Student: The binder covers a patch of chicken transthyretin made of β-strands and the loops beside them. Here is the target sequence: APLVSHGSVDSKCPLMVKVLDAVRGSPAANVAVKVFKKAADGTWQDFATGKTTEFGEIHELTTEEQFVEGVYRVEFDTSSYWKGLGLSPFHEYADVVFTANDSGHRHYTIAALLSPFSYSTTAVVSDPQE

The starting design is a 74-residue minibinder: SPLERRRRAVLAILARLIRLYQARLRTAGGEDAEYYQEQIMMDKFLYGMVAVTNDERLIEIIYEMKRKKLAALQ

Predicted complex (target, then binder):
Amino acid sequence: APLVSHGSVDSKCPLMVKVLDAVRGSPAANVAVKVFKKAADGTWQDFATGKTTEFGEIHELTTEEQFVEGVYRVEFDTSSYWKGLGLSPFHEYADVVFTANDSGHRHYTIAALLSPFSYSTTAVVSDPQE
Amino acid sequence: SPLERRRRAVLAILARLIRLYQARLRTAGGEDAEYYQEQIMMDKFLYGMVAVTNDERLIEIIYEMKRKKLAALQ
């Protein structure tokens, strides 16, 4: 019998984000995230949007079917986050630009660690299995 | 200066928090271990910024937040 498709086996988004607030020592909730995909003409096309939960995560940005090979930009609206807490941030936003799925289908977690004048980002890349 | 005194106090609090989290991590598992690892990472990251920033309001906010965390941990 045919196997179940990637989408039905993996109900989780193949592109996930996790955001931490180093000042408060907590997840960064309600951070707006925009994802863009580079088009053939070199411009950025809207791909997905979301907002982090109370756990600092977004799990439903895209699907296995939608998340094809390409160059993606994940943009975190960090300035609105800090301004909402009464702090004056340096960066207008933080972003991560990367090529996805060019060596086979993978799952990505883009983590961002935030402070008002500094951020760090790390990618965790995994090979999905059954 | 008052700024430098507060900076030293914040750095000392962060160092203390890191040590306390490291101690708890030695006997932790599962979700607790992940929590302590994240706290250590965040406080080390913040330590570097506090060491060089001239933003007095930011230092004061961090002082208040981390002093409360330290008190809760002990």
């Amino acid at each position: 019998a045919p196997l179940v498709s990637h989408g039905s086996v993996d109900s989780k988004c193949p592109l996930m984000v996790k955001v931490l607030d180093a000042v408060r020592g907590s997840p960064a909730a309600n951070v707006a995230v925009k994802v863009f995909k580079k088009a053939a003409d070199g411009t950025w096309q809207d791909f997905a949007t979301g907002k982090t939960t109370e756990f600092g995560e977004i799990h439903e940005l895209t699907t296995e079917e939608q998340f094809v090979e390409g160059v993606y930009r994940v943009e975190f609206d960090t300035s609105s986050y800090w301004k909402g807490l009464g702090l004056s941030p340096f960066h207008e936003y933080a972003d991560v630009v990367f090529t996805a799925n060019d060596s086979g289908h993978r799952h990505y977690t883009i983590a961002a660690l935030l402070s008002p004048f500094s951020y760090s980002t790390t990618a965790v890349v995994s090979d999905p299995q059954e | 200066s008052p700024l430098e005194r507060r900076r030293r106090a914040v750095l000392a609090i962060l160092a203390r928090l890191i040590r306390l989290y490291q101690a708890r991590l030695r006997t932790a598992g599962g979700e607790d271990a992940e929590y302590y690892q994240e706290q250590i990472m965040m406080d080390k990251f913040l330590y570097g910024m506090v060491a060089v920033t001239n933003d007095e309001r930011l230092i004061e906010i961090i002082y208040e937040m981390k002093r409360k965390k330290l008190a809760a941990l002990q």

How do the two meet?

Tutor: Binder helix 2 lies across the strands, around target L20 and L113, while helix 3 meets the loops carrying target V23, L87 and P116. Every structure and binding effect we discuss is computed, not measured.

Student: Each step mutates the best binder so far, the incumbent, and is compared with it. What does L58→F + I62→A do?

Tutor: It is predicted to bind more weakly than the start. In helix 3, F58 touches target P116 as leucine does, but the short A62 loses isoleucine's contact with target V23. This step cannot separate the two mutations.

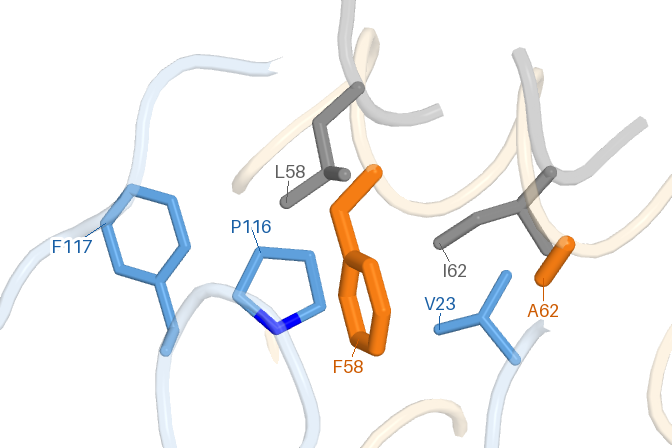
L58→F + I62→A near target V23, P116 and F117, with old side chains gray, new ones orange and target residues blue. Each close-up shows one of several predicted models, with close polar atoms joined by dashes; the text goes by what most predictions agree on, which may be fewer bonds.

Student: What about L46→A, in helix 2?

Tutor: Predicted affinity falls. Leucine rests against target A22 and V23, whereas alanine only grazes A22. Binder K66 also loses its hydrogen bond to A22. A methyl group is probably too small to cover this nonpolar spot.

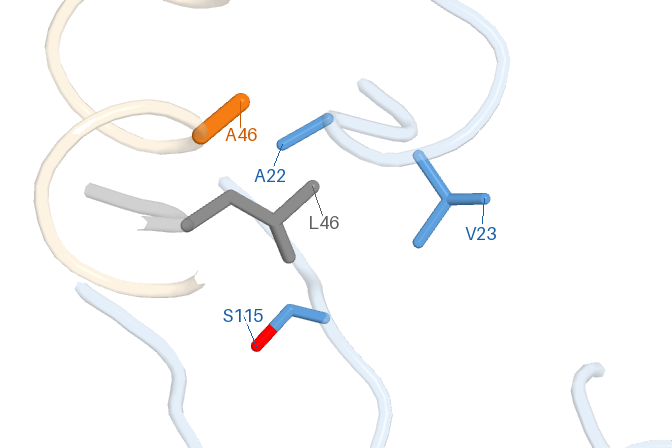
L46→A beside target A22, V23 and S115.

Student: And K66→E, in helix 3?

Tutor: It scores far below the incumbent. Lysine hydrogen-bonds to the backbone of target A22 and V23. With glutamate, the binder cannot be placed reliably, so there are no new contacts to read. A plausible cause is that backbone carbonyls need a hydrogen-bond donor, which a carboxylate lacks.

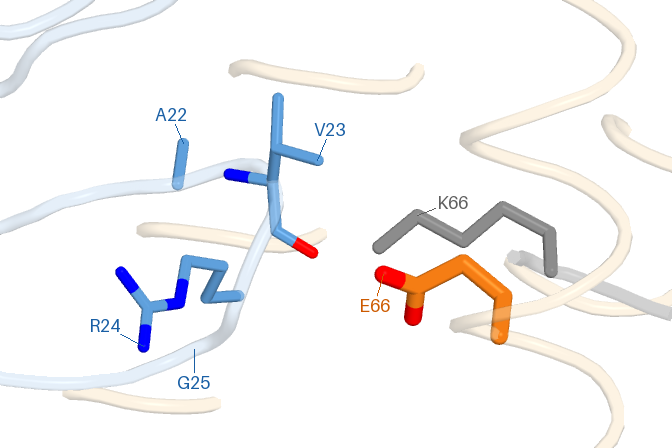
K66→E with target A22, V23, R24 and G25.

Student: How does F45→I fare?

Tutor: It is predicted to be very harmful. From helix 2, phenylalanine spreads over target A22, L113 to S115 and S118 to S120. The isoleucine variant yields no trustworthy bound arrangement. Both residues are hydrophobic, so the ring's broad, flat shape seems to matter.

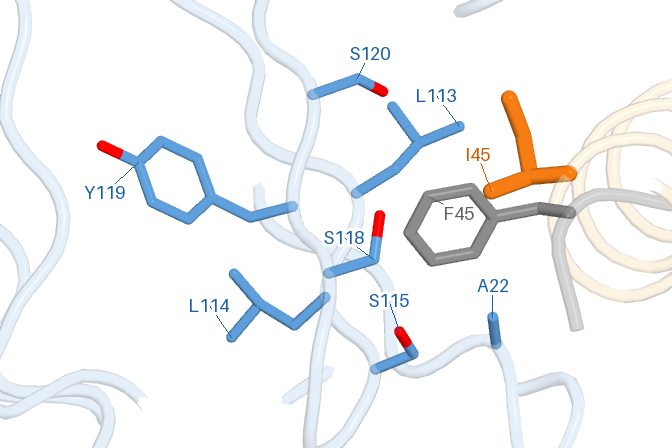
F45→I amid target A22, L113 to S115 and S118 to S120.

Student: What happens with A33→R + E38→D + F45→S + Y47→F, all in helix 2?

Tutor: The combination underperforms in silico. Positions 33 and 47 have no lasting target contact before or after, and D38 keeps glutamate's salt bridge to target K18 and contact with L20. S45 retains only target L113 from the ring's footprint, making it the likeliest cause, though it is not isolated.

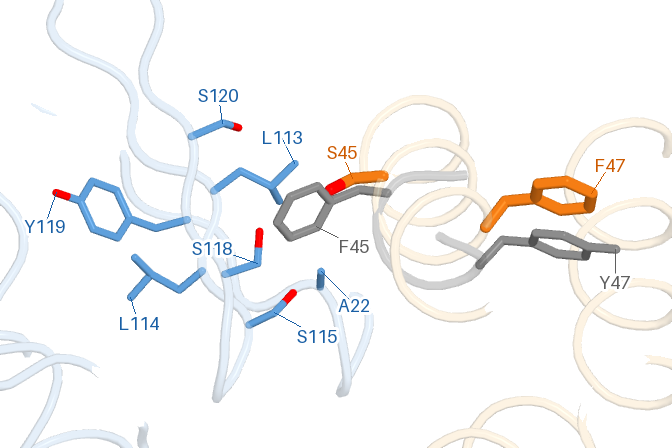
F45→S + Y47→F, with target residues including A22, L113 and Y119.

Student: And M49→E, further along that helix?

Tutor: Predicted affinity rises sharply, and this becomes the incumbent. Methionine simply lies against target S115 and F117. Glutamate hydrogen-bonds to S115 and to the backbone of F117. Its carboxylate probably satisfies polar groups at this turn that methionine merely covers.

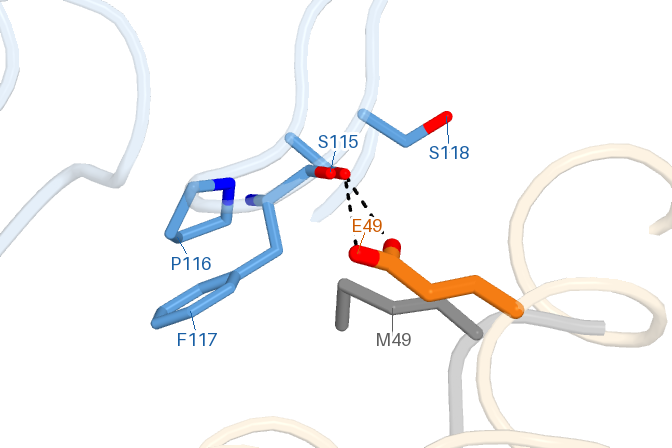
M49→E beside target S115, P116, F117 and S118.

Student: With E49 in place, what does L58→F do alone?

Tutor: It is predicted to bind more weakly. In this incumbent, L58 touches both target P116 and F117, while phenylalanine touches only P116. Binder I61 also loses target L87, so the larger ring may disturb the packing nearby.

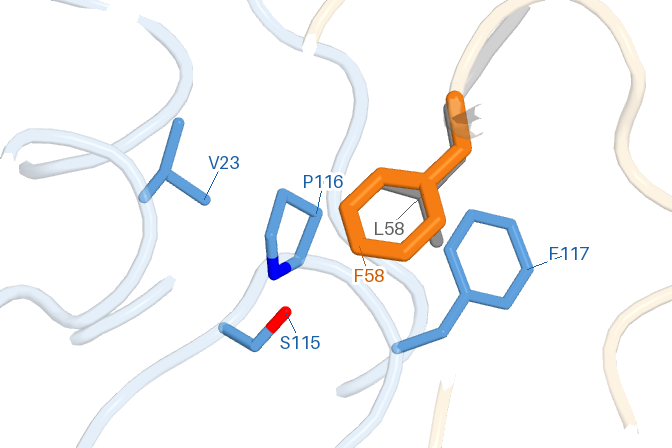
L58→F near target V23, S115, P116 and F117.

Student: What about the pair R57→N + L58→F?

Tutor: It scores below the incumbent too. In helix 3, R57 hydrogen-bonds to the backbone of target G86, whereas N57 finds no stable partner here. F58 again gives up target F117. Since L58→F is unfavorable alone, we cannot pin the result on asparagine.

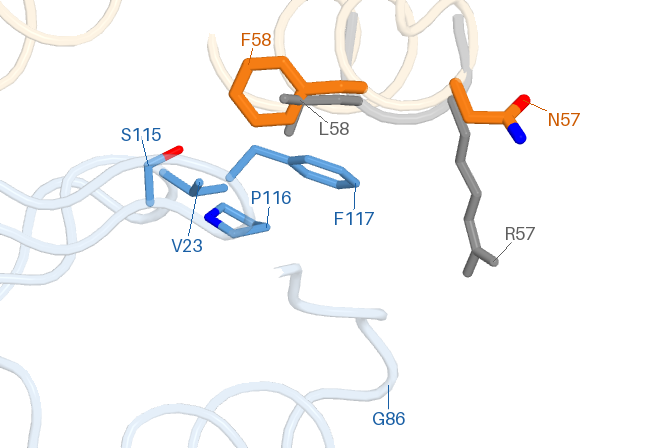
R57→N + L58→F with target V23, G86, P116 and F117.

Student: How about F45→A + E49→D + I62→V + K66→H?

Tutor: Predicted affinity falls steeply. A45 only skims the surface that the ring covers. D49 keeps the hydrogen bonds to target S115 and F117, and V62, like isoleucine, just brushes target V23. H66 bonds to the backbone of V23 but no longer A22, and binder E38 loses its salt bridge. Removing the ring probably contributes, but the effects are entangled.

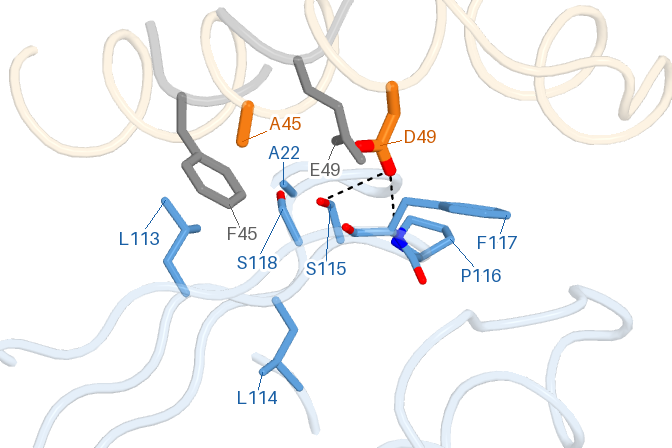
F45→A + E49→D against target A22 and L113 to S118.

Student: And L58→F + I61→Y?

Tutor: That pair underperforms in silico. In helix 3, Y61 keeps isoleucine's contact with target L87 and adds V23, while F58 keeps target P116 and trades F117 for V23. Binder L46 and K66 both lose target A22, which may outweigh the additions.

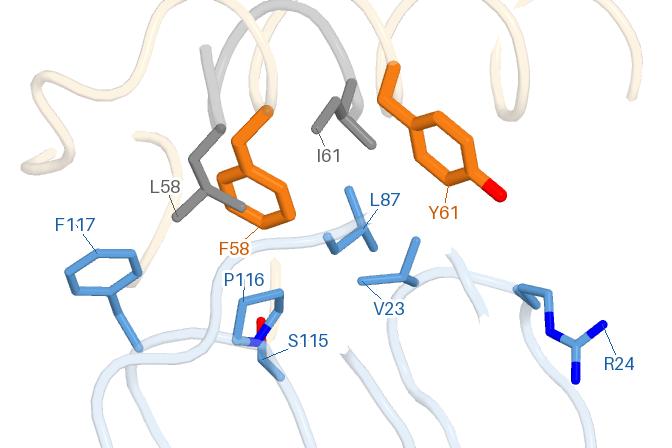
L58→F + I61→Y near target V23, L87, P116 and F117.

Student: What comes of F45→H + L58→F?

Tutor: It is predicted to bind far more weakly. Histidine gains a hydrogen bond to target S115 but loses A22 and S120, and F58 again lacks target F117. The drop exceeds that of L58→F alone, suggesting that a smaller, polar ring suits position 45 poorly.

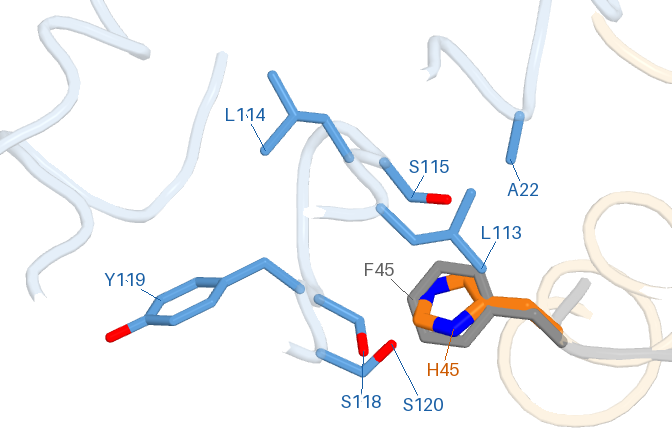
F45→H with target residues including A22, S115 and S120.

Student: What does M65→V do?

Tutor: It is predicted to be harmless, with no clear gain, so the incumbent keeps M65. Either side chain leans on target R24 from helix 3, so methionine's length appears unnecessary for that contact.

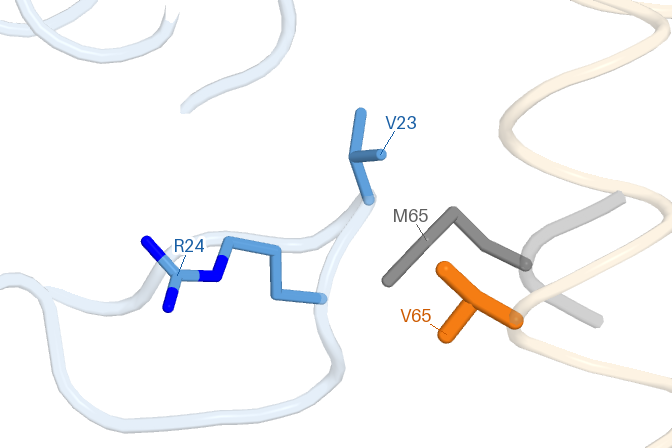
M65→V beside target V23 and R24.

Student: And R57→N + I62→A?

Tutor: It scores slightly above the incumbent, and both mutations are carried forward. This time N57 preserves the hydrogen bond to the backbone of target G86, and A62 gives up only a faint touch on V23. Binder E49 gains a bond to the backbone of target S118, but the contacts at the mutated positions do not explain the gain.

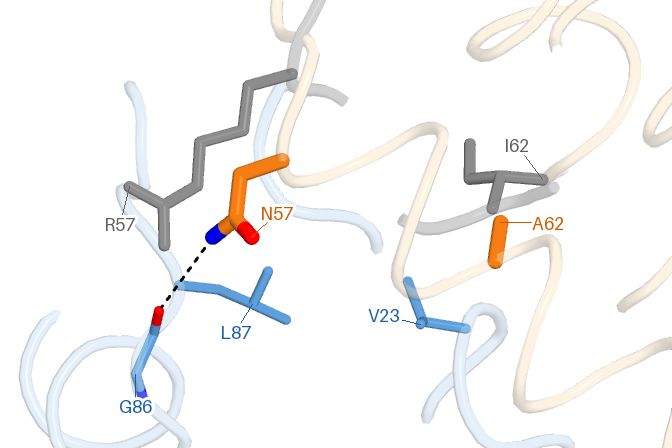
R57→N + I62→A with target V23, G86 and L87.

Student: On that background, what about T53→V + L58→F + I61→Y + K66→N?

Tutor: The set is predicted to be slightly helpful and becomes the incumbent. In the binder's loop, V53 reaches target F117, where threonine has no steady contact. F58 adds F117 to leucine's P116, and Y61 extends from target L87 to V23 and R24. N66, whose amide is also a donor, keeps the backbone bond to V23 but not A22. F58 and Y61 underperform as a pair earlier, so their effect seems to depend on their neighbors, and no single mutation earns the credit.

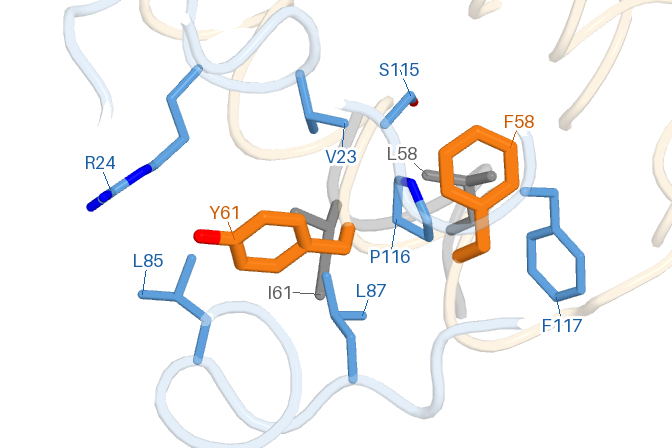
L58→F + I61→Y among target V23, R24, L87, P116 and F117.

Student: How does L46→N + F58→V compare?

Tutor: Predicted affinity is about unchanged, and the incumbent stays. N46 touches target V23 as leucine does, and V58 retains target P116 and F117. Keeping those contacts may be enough here, although opposing effects could also cancel.

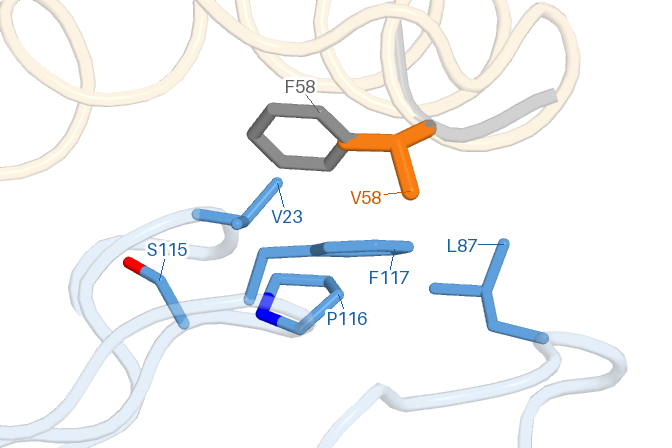
F58→V near target V23, L87, P116 and F117.

Student: What about E49→L?

Tutor: It scores far below the incumbent. Leucine still sits against target F117 and S118, but cannot make glutamate's hydrogen bonds to their backbone or to S115. Together with the methionine comparison, this suggests that the site rewards hydrogen-bond acceptors over nonpolar bulk.

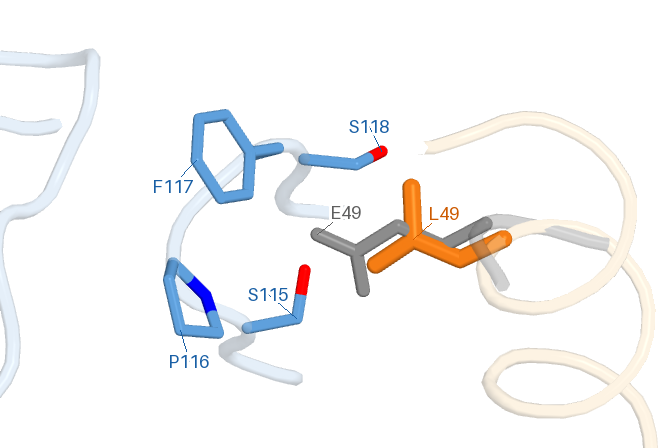
E49→L beside target S115, P116, F117 and S118.

Student: And F45→W?

Tutor: It is predicted to bind more weakly. Tryptophan keeps target L113 and S118 to S120, and hydrogen-bonds to S115 and S118, but loses A22. Binder N57 also loses its bond to target G86. The larger ring may shift the fit at a cost that its new bonds do not repay.

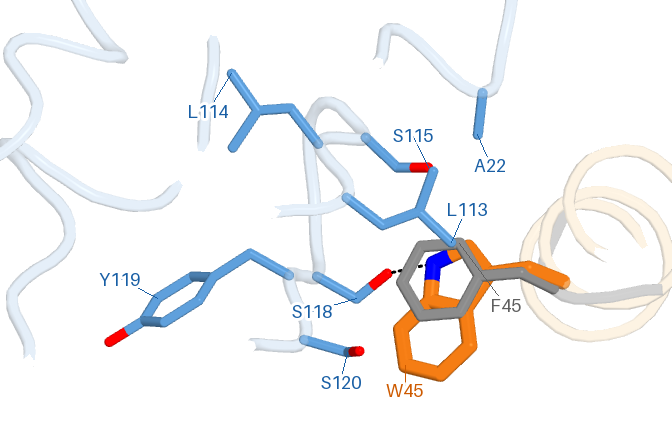
F45→W with target residues including A22, L113, S115 and S118.

Student: What does Y61→M do?

Tutor: Predicted affinity falls slightly, so Y61 stays. Methionine holds on to target V23 and L87 but misses R24. The tyrosine ring probably offers a little more surface for that arginine to lie against.

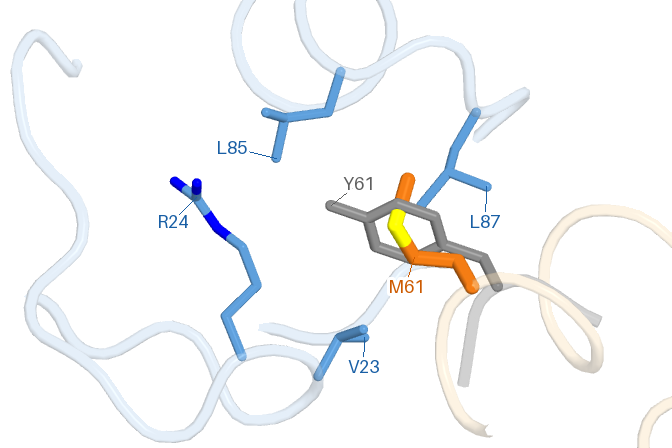
Y61→M near target V23, R24, L85 and L87.

Student: Which design comes out best overall?

Tutor: The one carrying M49→E + T53→V + R57→N + L58→F + I61→Y + I62→A + K66→N. It is predicted to bind far more tightly than the start, and its interface is modelled with confidence.

Its sequence is: SPLERRRRAVLAILARLIRLYQARLRTAGGEDAEYYQEQIMMDKFLYGEVAVVNDENFIEYAYEMNRKKLAALQ

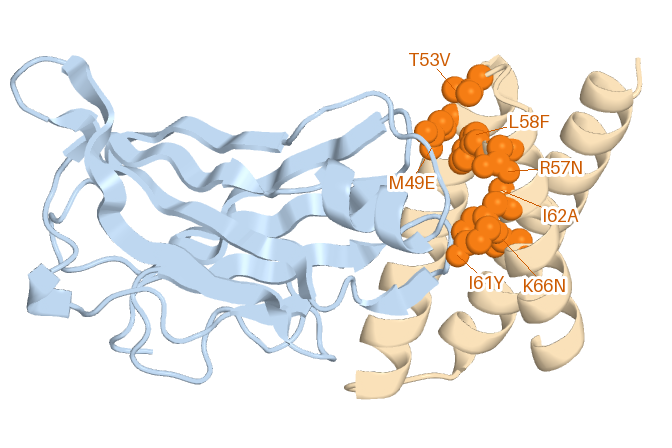
The final complex, with the target pale blue, the binder pale orange and side chains that differ from the start as orange spheres.

Student: So what does this target want from a binder?

Tutor: The predictions favor two anchors on helix 2. One is phenylalanine at 45, spanning target A22, L113 and S118 to S120. The other is glutamate at 49, accepting hydrogen bonds from target S115 and the nearby backbone. Alongside them, binder E38 pairs with target K18 and M42 covers target L20 and L113, though neither is tested alone.

On helix 3, they favor a hydrogen-bond donor such as lysine or asparagine at 66, facing the backbone of target V23, and they mildly prefer tyrosine to methionine at 61. Binder position 46 seems to need enough reach to touch V23, and 65 accepts methionine or valine. Phenylalanine at 58 depends on context, appearing in an improved design only together with changes around it.

The predictions argue against glutamate at 66, alanine at 46, nonpolar side chains at 49, and anything smaller, more polar or bulkier than phenylalanine at 45.